Engineer: The target is an HTH arsR-type domain-containing protein from unclassified Bacteroidota, possibly just one domain of it: MKIVFELTGVNKFQNGGLNGELNGELNKGQQKVFKEIILKPGINASLISKKLNIPFSTVDKHIRVLLKLSIIERRGSKKTGGYYAI

The starting binder is a nanobody: QVQLVESGGGLVQAGGSLRLSCAASERISLNYTVGWFRQAPGKEREFVAAISLAFGTTDYADSVKGRFTISRDNNKNTISLQMNSLKPEDTAVYYCAALRIRARPTDPDEVDHWGQGTQVTVSS

Backbone model:
């Protein structure tokens, strides 16, 4: 039921995908990335891209949104670090 | 610190309806699941319903499925519980609760923030 509302509600398609407004809700792509971080704390963007079959640049954009919302954080080194739900 | 305040409790006849609301003192992070627990006299606090703020997914105790509906109003930063077809066994103090999204939503020991509770009494 909630998935149907997101596909028909305020989260409208924008250039190149399922982008939505940042009105306190995540769009579908952002939700998928956030879910992977919740399921596997410390996961990096490369592995998320591989698991979801989504381009790395798209995953990176979603991660930047999640960081700006302060619901995830990066821990560890720039090379070997990963993302955690706050 | 987040404070949760319940409203909408009261006395209602069996078969009737009530709508509970939970307001937060500040915007609740998308890292939270928000829900409702209840405690009847002499019983342990039990899970009623929850909604994840990030995903909008809901979960319900078997005893309330089909009768209760949890929903979110982002404009007012409130979570509501619509309670229909109320029965005397629904009589309890109802508590709003906030838990981290990784916590088990049915476990009261995982709750980070409790409301003060609101009494619901269903007369036969």
């Amino acid at each position: 039921m909630k998935i149907v509302f997101e596909l028909t509600g305020v989260n409208k398609f924008q250039n190149g995908g399922l982008n939505g407004e940042l009105n306190g809700e995540l769009n579908k792509g952002q939700q998928k990335v956030f879910k992977e971080i919740i399921l596997k704390p410390g996961i990096n963007a490369s592995l998320i891209s591989k698991k979801l079959n989504i381009p790395f640049s798209t995953v990176d954009k979603h991660i930047r949104v999640l960081l700006k919302l302060s619901i995830i954080e990066r821990r560890g080194s720039k090379k070997t670090g990963g993302y955690y739900a706050i | 610190q987040v404070q949760l305040v319940e409203s909408g409790g009261g006395l209602v006849q069996a078969g009737g309806s009530l709508r509970l609301s939970c307001a937060a003192s500040e915007r609740i992070s998308l890292n939270y699941t928000v829900g409702w627990f209840r405690q009847a006299p002499g019983k342990e606090r039990e899970f009623v319903a929850a909604i994840s703020l990030a995903f909008g997914t809901t979960d319900y105790a078997d005893s309330v499925k089909g009768r209760f509906t949890i929903s979110r109003d982002n404009n007012k930063n409130t979570i509501s519980l619509q309670m229909n077809s109320l029965k005397p066994e629904d009589t309890a103090v109802y508590y709003c609760a906030a838990l981290r999204i990784r916590a088990r939503p049915t476990d009261p020991d995982e709750v980070d923030h409790w409301g003060q509770g609101t009494q619901v009494t269903v007369s036969s």

How does it sit?

Analyst: These structures and binding effects are all model predictions, so experiments might show something different. Numbering runs sequentially along each chain, not by an antibody scheme. The binder's CDR1 lies against target loop residues Leu26, Ile71 and Ile86. CDR2 rests on the helix bearing Gln31, Phe34, Lys35 and Ile38, and CDR3 reaches Ile38, Pro41 and Ile86. The binder's framework Arg72 forms a salt bridge with target Glu25.

Engineer: Binder Leu30 touches target Leu26 and Ile71, while binder Phe55 lies across Gln31, Phe34, Lys35 and Ile38. Does L30I+F55Y improve complementarity?

Analyst: No, predicted binding worsens sharply, and the nanobody cannot be placed reliably. Different branching or an added hydroxyl could disturb these largely nonpolar contacts, but the replacements cannot be judged separately.

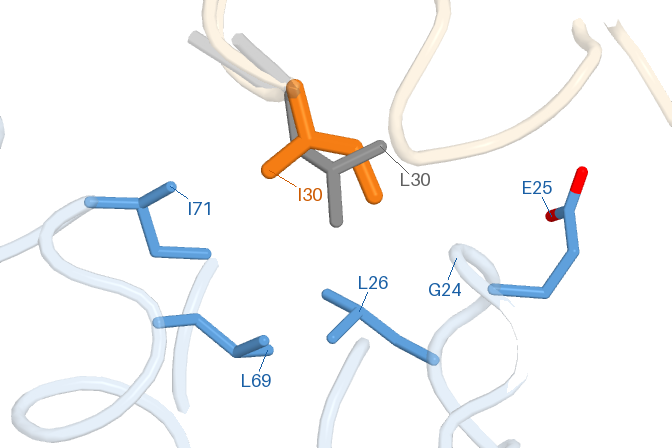
L30I near target Leu26 and Ile71, with the old side chain gray, the new one orange and target residues blue. Only one of the repeated predictions is pictured each time, with dashes for its possible hydrogen bonds; a bond that most other predictions lack is treated as absent in the text.

Engineer: Binder Leu53 grazes target Glu25, and binder Arg100 hydrogen-bonds to the Ile86 backbone. Does binding survive L53H+R100L intact?

Analyst: No, it is predicted to weaken, with no dependable pose. Leucine's side chain cannot donate a hydrogen bond as arginine's can, which may matter, though the histidine could also contribute.

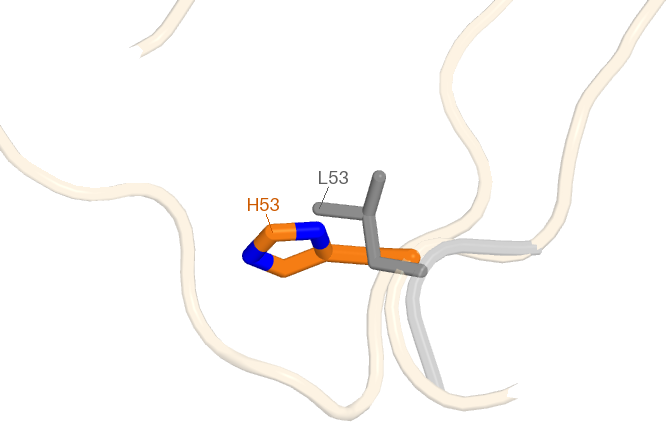
L53H, with no target residue close enough to be drawn.

Engineer: Binder Asn31 touches target Ile71 and hydrogen-bonds to the backbones of Ile71 and Ile86. How does N31W+F55Y, again changing the phenylalanine on the helix, alter recognition?

Analyst: Predicted recognition worsens greatly, and the placement is uncertain. Tryptophan may be too bulky to replace a small amide against the backbone, but Tyr55 is an equally possible cause.

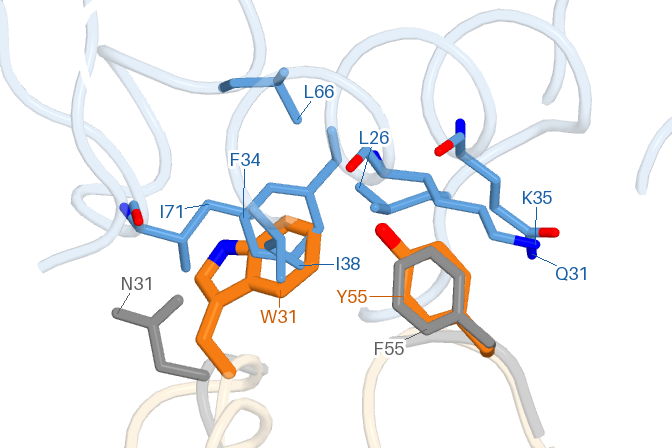
N31W+F55Y near target Phe34, Ile38 and Ile71.

Engineer: How would you characterise the impact of F55V+R100K, at the helix contact and the Ile86 hydrogen bond, on the bound state?

Analyst: The modelled bound state is strongly destabilised, leaving no trustworthy arrangement. Valine would cover less of the helix, and lysine keeps arginine's charge without its hydrogen-bonding geometry. Either could be responsible.

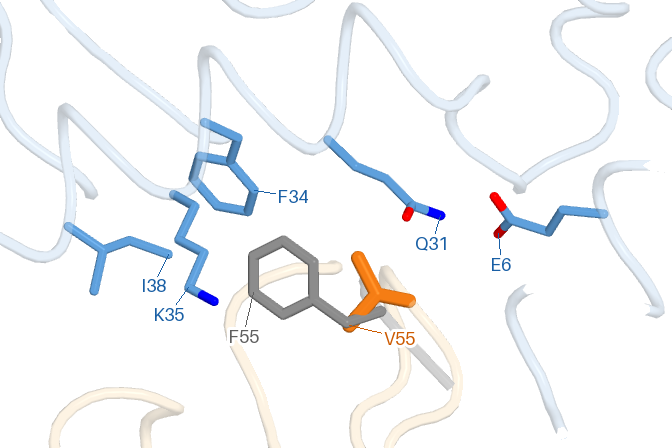
F55V beside target Gln31, Phe34, Lys35 and Ile38.

Engineer: Binder Arg102 hydrogen-bonds to the target's Ile38 backbone and touches Pro41, while Leu53 only skims Glu25. Characterise the binding outcome of L53Y+R102K.

Analyst: Predicted binding is essentially unchanged, so the starting design remains the incumbent. The pose shifts: Lys102 bonds to the Ala85 backbone, Tyr53 still just brushes Glu25, and binder Ala54 gains contact and a backbone hydrogen bond with Leu26. The new contacts apparently offset the old.

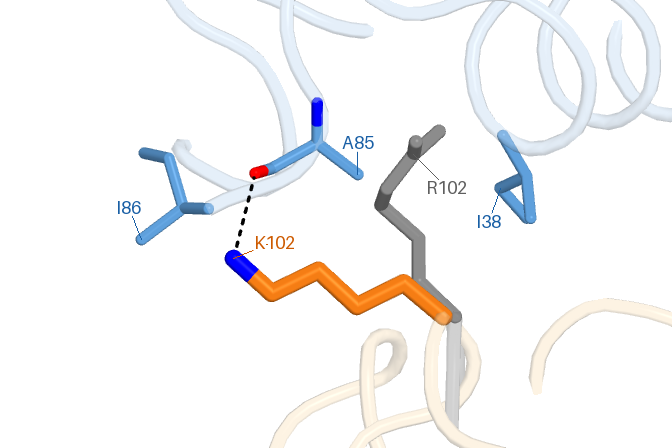
R102K with target Ile38, Ala85 and Ile86.

Engineer: In the incumbent, Ala54 touches target Phe34 and bonds through its backbone to Gln31, while Asn31 holds the Ile71 and Ile86 backbones. Would ordering N31Q+A54P give me a better binder?

Analyst: No, a worse one is predicted, without a credible pose. Glutamine moves the amide outward, and proline removes a backbone NH, so either might disrupt the hydrogen bonding.

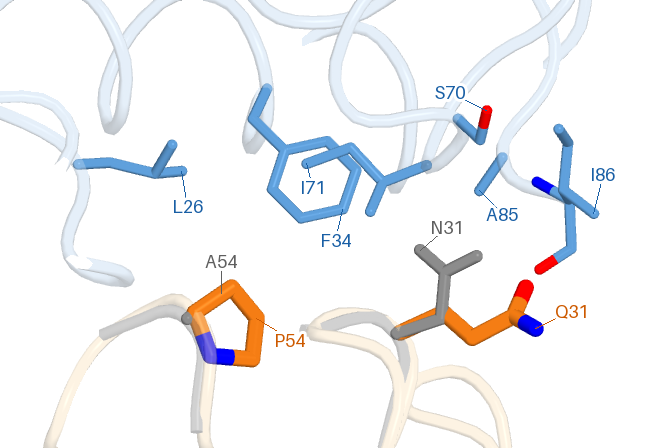
N31Q+A54P near target Phe34, Ile71 and Ile86.

Engineer: Back to binder Phe55 on the helix and Arg100 at target Ile86. Does F55L+R100A improve complementarity?

Analyst: No, computed binding is far worse, and the docking is unresolved. Leucine is hydrophobic but lacks the flat ring, while alanine gives up arginine's reach. Both losses are plausible causes.

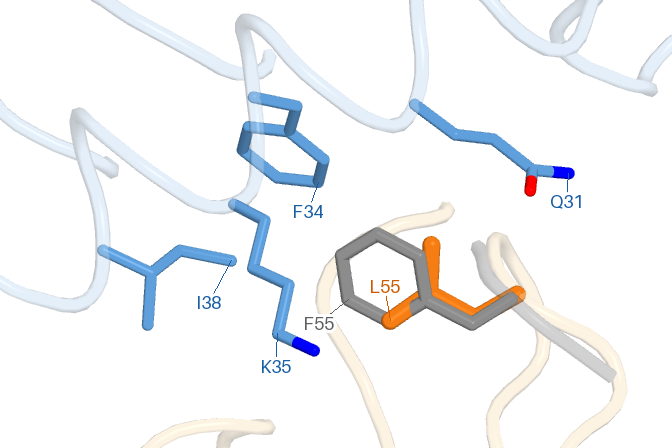
F55L beside target Gln31, Phe34, Lys35 and Ile38.

Engineer: Binder Ala54 sets its methyl against target Phe34. Does binding survive A54F intact?

Analyst: No, it weakens severely in the prediction, and no convincing complex emerges. This replacement comes alone, so the loss belongs to position 54, where there is probably too little room for a ring.

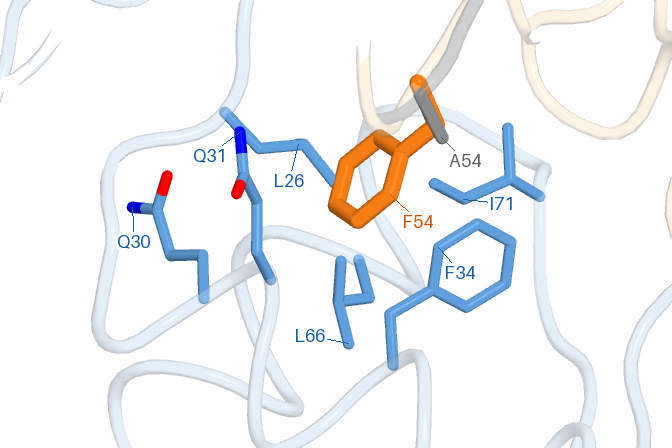
A54F among target Leu26, Gln31, Phe34 and Ile71.

Engineer: Binder Leu30 rests on target Leu26 and Ile71, and Gly56 has no steady contact. How does L30Y+G56R alter recognition?

Analyst: Modelled recognition worsens, and the binder's position becomes doubtful. Tyrosine may crowd the leucine's site, or CDR2 may need glycine's backbone freedom.

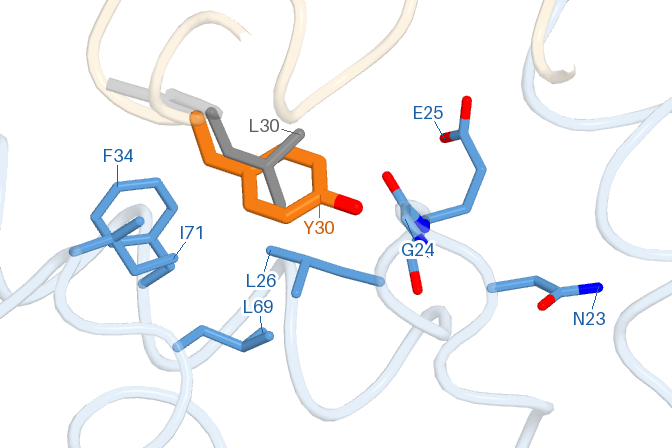
L30Y near target Leu26, Leu69 and Ile71.

Engineer: Binder Ser29 hardly reaches target Ile71, and Arg102 engages Ile38 and Pro41. What does S29R+R102Y do to the bound state?

Analyst: It is predicted to be stabilised, and this design becomes the incumbent. In a shifted pose, Arg29 hydrogen-bonds to the Ser70 backbone and Tyr102 lies against Ala85 and Ile86. Binder Leu53 and Ala54 gain backbone hydrogen bonds with Glu25 and Leu26 respectively, and Ala54 also touches Leu26. Arginine's reach and a ring on the nonpolar chain end may both help, but neither is isolated.

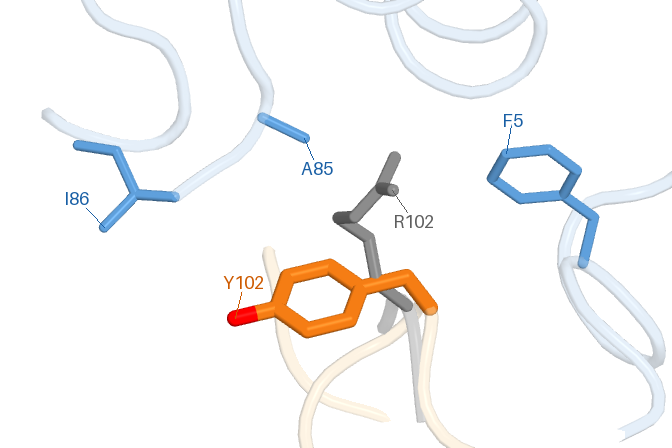
R102Y with target Phe5, Ala85 and Ile86.

Engineer: Binder Ile101 now touches target Phe34 and Ile38. Characterise the binding outcome of I101V.

Analyst: Improved predicted binding, so Val101 joins the incumbent. It keeps both partners, while binder Thr57 loses a contact with target Phe13. The smaller side chain may fit more easily, but the contacts do not really explain the gain.

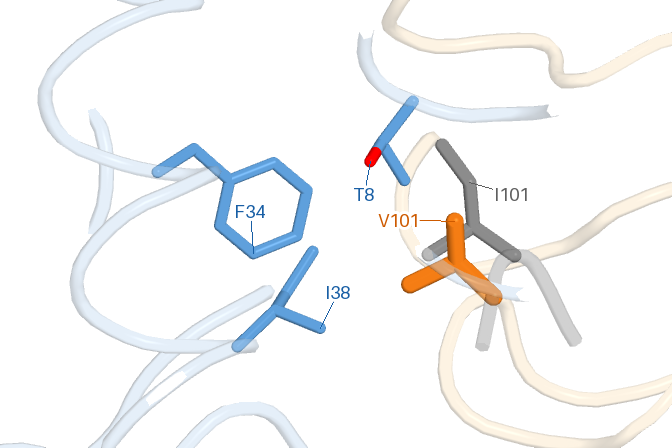
I101V beside target Phe34 and Ile38.

Engineer: Binder Phe55 still spans the helix, and Ala103 has no lasting target contact. Would ordering F55S+A103L give me a better binder?

Analyst: No, a much worse one is expected, with no reliable binding mode. Serine would leave the helix face largely uncovered, the likelier cause, although Leu103 may also interfere.

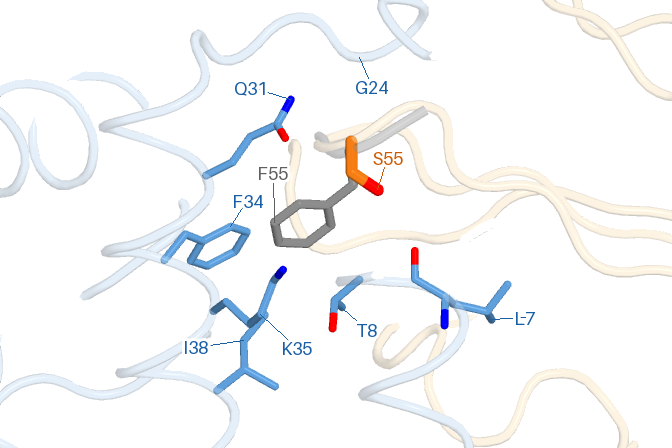
F55S beside target Gln31, Phe34, Lys35 and Ile38.

Engineer: Binder Asp59, in CDR2, touches target Leu7. Does D59Y improve complementarity?

Analyst: No, predicted binding is about the same, and the incumbent keeps Asp59. Tyr59 touches Glu6 and hydrogen-bonds to its backbone, but binder Pro105 loses Leu7. That looks like an even trade.

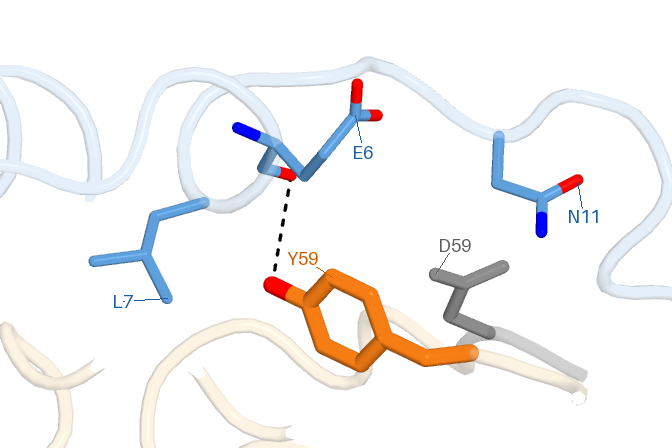
D59Y near target Glu6, Leu7 and Asn11.

Engineer: In the incumbent, Asn31 touches target Ile71 and Ile86 and bonds to the Ile86 backbone. Does binding survive N31Y intact?

Analyst: No, it is predicted to weaken drastically, and the pose cannot be trusted. This isolates position 31. Together with the tryptophan and glutamine variants, it suggests a tight site suited to a short amide.

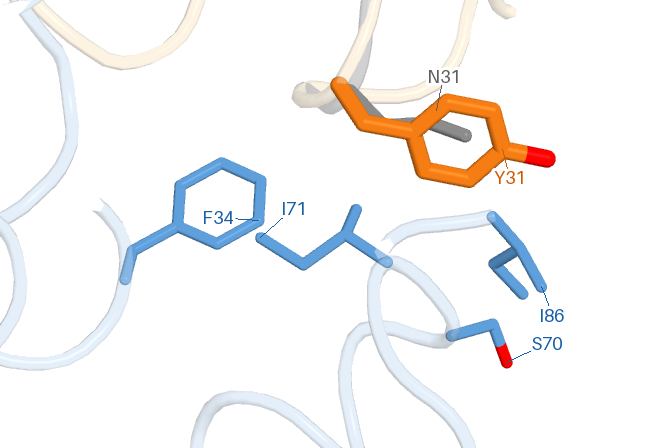
N31Y near target Phe34, Ile71 and Ile86.

Engineer: Binder Leu53 shares a backbone hydrogen bond with target Glu25, and Thr57 bonds to the Leu7 backbone. How does L53V+T57D alter recognition?

Analyst: Predicted recognition improves, and both replacements enter the incumbent. The pose shifts, Asp57 forms a salt bridge with Lys35, and Val53 makes no steady contact. Binder Leu30 gains Gly24, while binder Arg27 loses a salt bridge with Glu25 and Ala54 lets go of Leu26. The new charge pair may outweigh those losses, though valine's share is unknown.

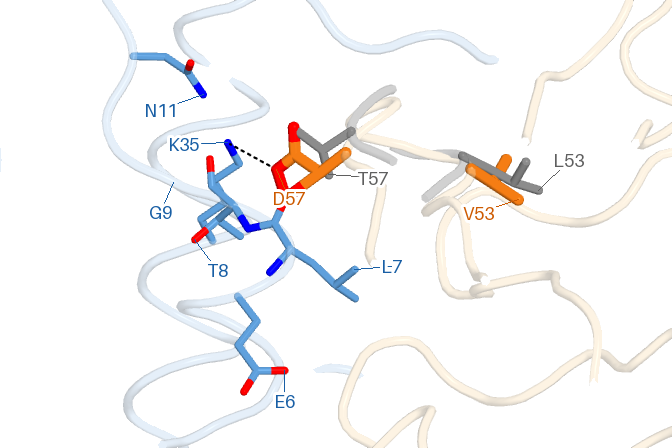
L53V+T57D with target Leu7, Thr8 and Lys35.

Engineer: Binder Phe55 continues to cover target Gln31, Phe34, Lys35 and Ile38. What is the impact of F55Q on the bound state?

Analyst: The computed bound state is heavily destabilised, with no well-defined placement. Here position 55 changes alone. Since the tyrosine, valine, leucine and serine variants also lose, this surface probably favors a flat, wholly nonpolar ring.

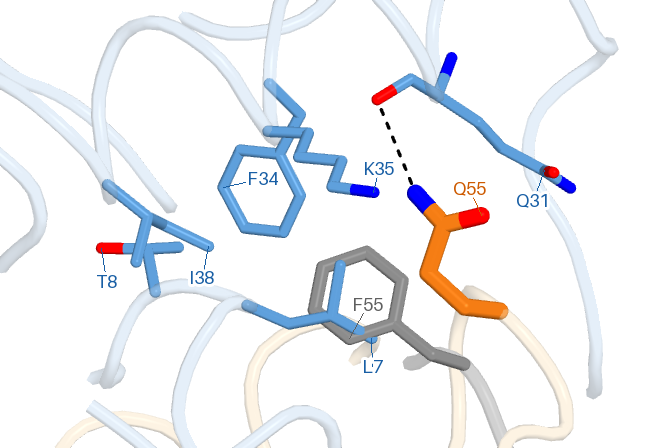
F55Q beside target Gln31, Phe34, Lys35 and Ile38.

Engineer: Binder Asp57 pairs with target Lys35, and Pro105 in CDR3 touches Ile3. Characterise the binding outcome of D57S+P105Y.

Analyst: Impaired predicted binding, so the incumbent stays. The pose moves and both new residues touch Leu7, with Ser57 also bonding to its backbone. Losing the salt bridge is a reasonable explanation, but so is losing proline's rigidity and its Ile3 contact.

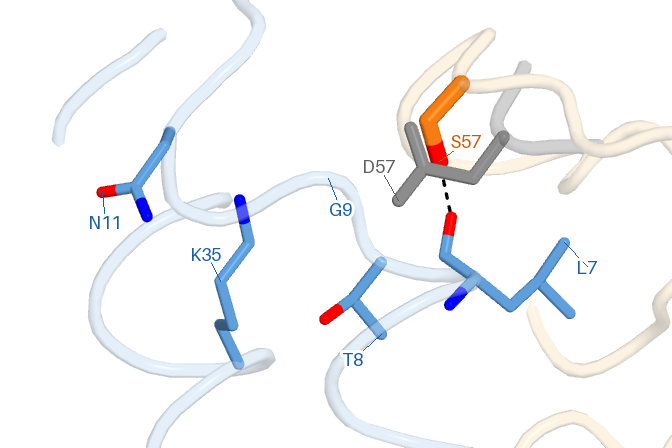
D57S near target Leu7, Thr8 and Lys35.

Engineer: Which design comes out best overall?

Analyst: The one carrying S29R+L53V+T57D+I101V+R102Y: QVQLVESGGGLVQAGGSLRLSCAASERIRLNYTVGWFRQAPGKEREFVAAISVAFGDTDYADSVKGRFTISRDNNKNTISLQMNSLKPEDTAVYYCAALRVYARPTDPDEVDHWGQGTQVTVSS

Its predicted binding is far better than the starting design's, although the modelled interface is only moderately certain.

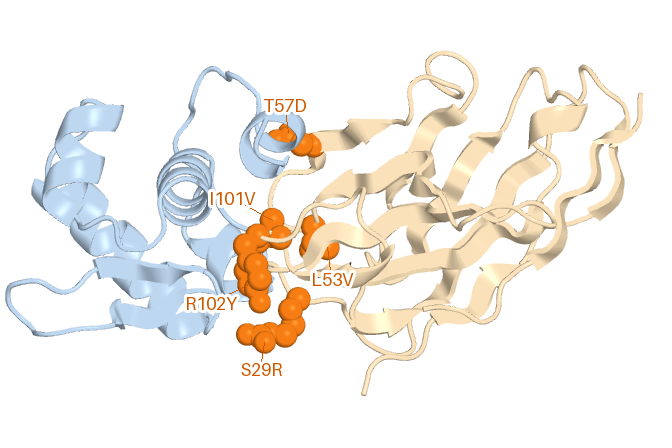
The whole final complex, with the target pale blue, the binder pale orange and side chains that differ from the start as orange spheres.

Engineer: So what does this target want from a binder?

Analyst: The predictions favor a close, mostly nonpolar fit on the helix: Phe55 across target Gln31, Phe34, Lys35 and Ile38, a small Ala54 against Phe34, and valine rather than isoleucine at 101 beside Ile38. At target Ile71 and Ile86, they favor Asn31, whose short amide can bond to the backbone. Each of those positions has support from a single replacement.

The evidence is less direct for the rest, because those changes come in pairs. The best design has Leu30 on the target's Gly24 to Leu26 loop and Ile71, a long hydrogen-bond donor at 29 for the Ser70 backbone, and an acid at 57 for Lys35. It also has an aromatic at 102 over Ala85 and Ile86, with Arg100 alongside and Pro105 on Ile3. Binder positions 53 and 59 appear more permissive. Above all, the predictions favor keeping Phe55 and avoiding bulky rings at 31 and 54.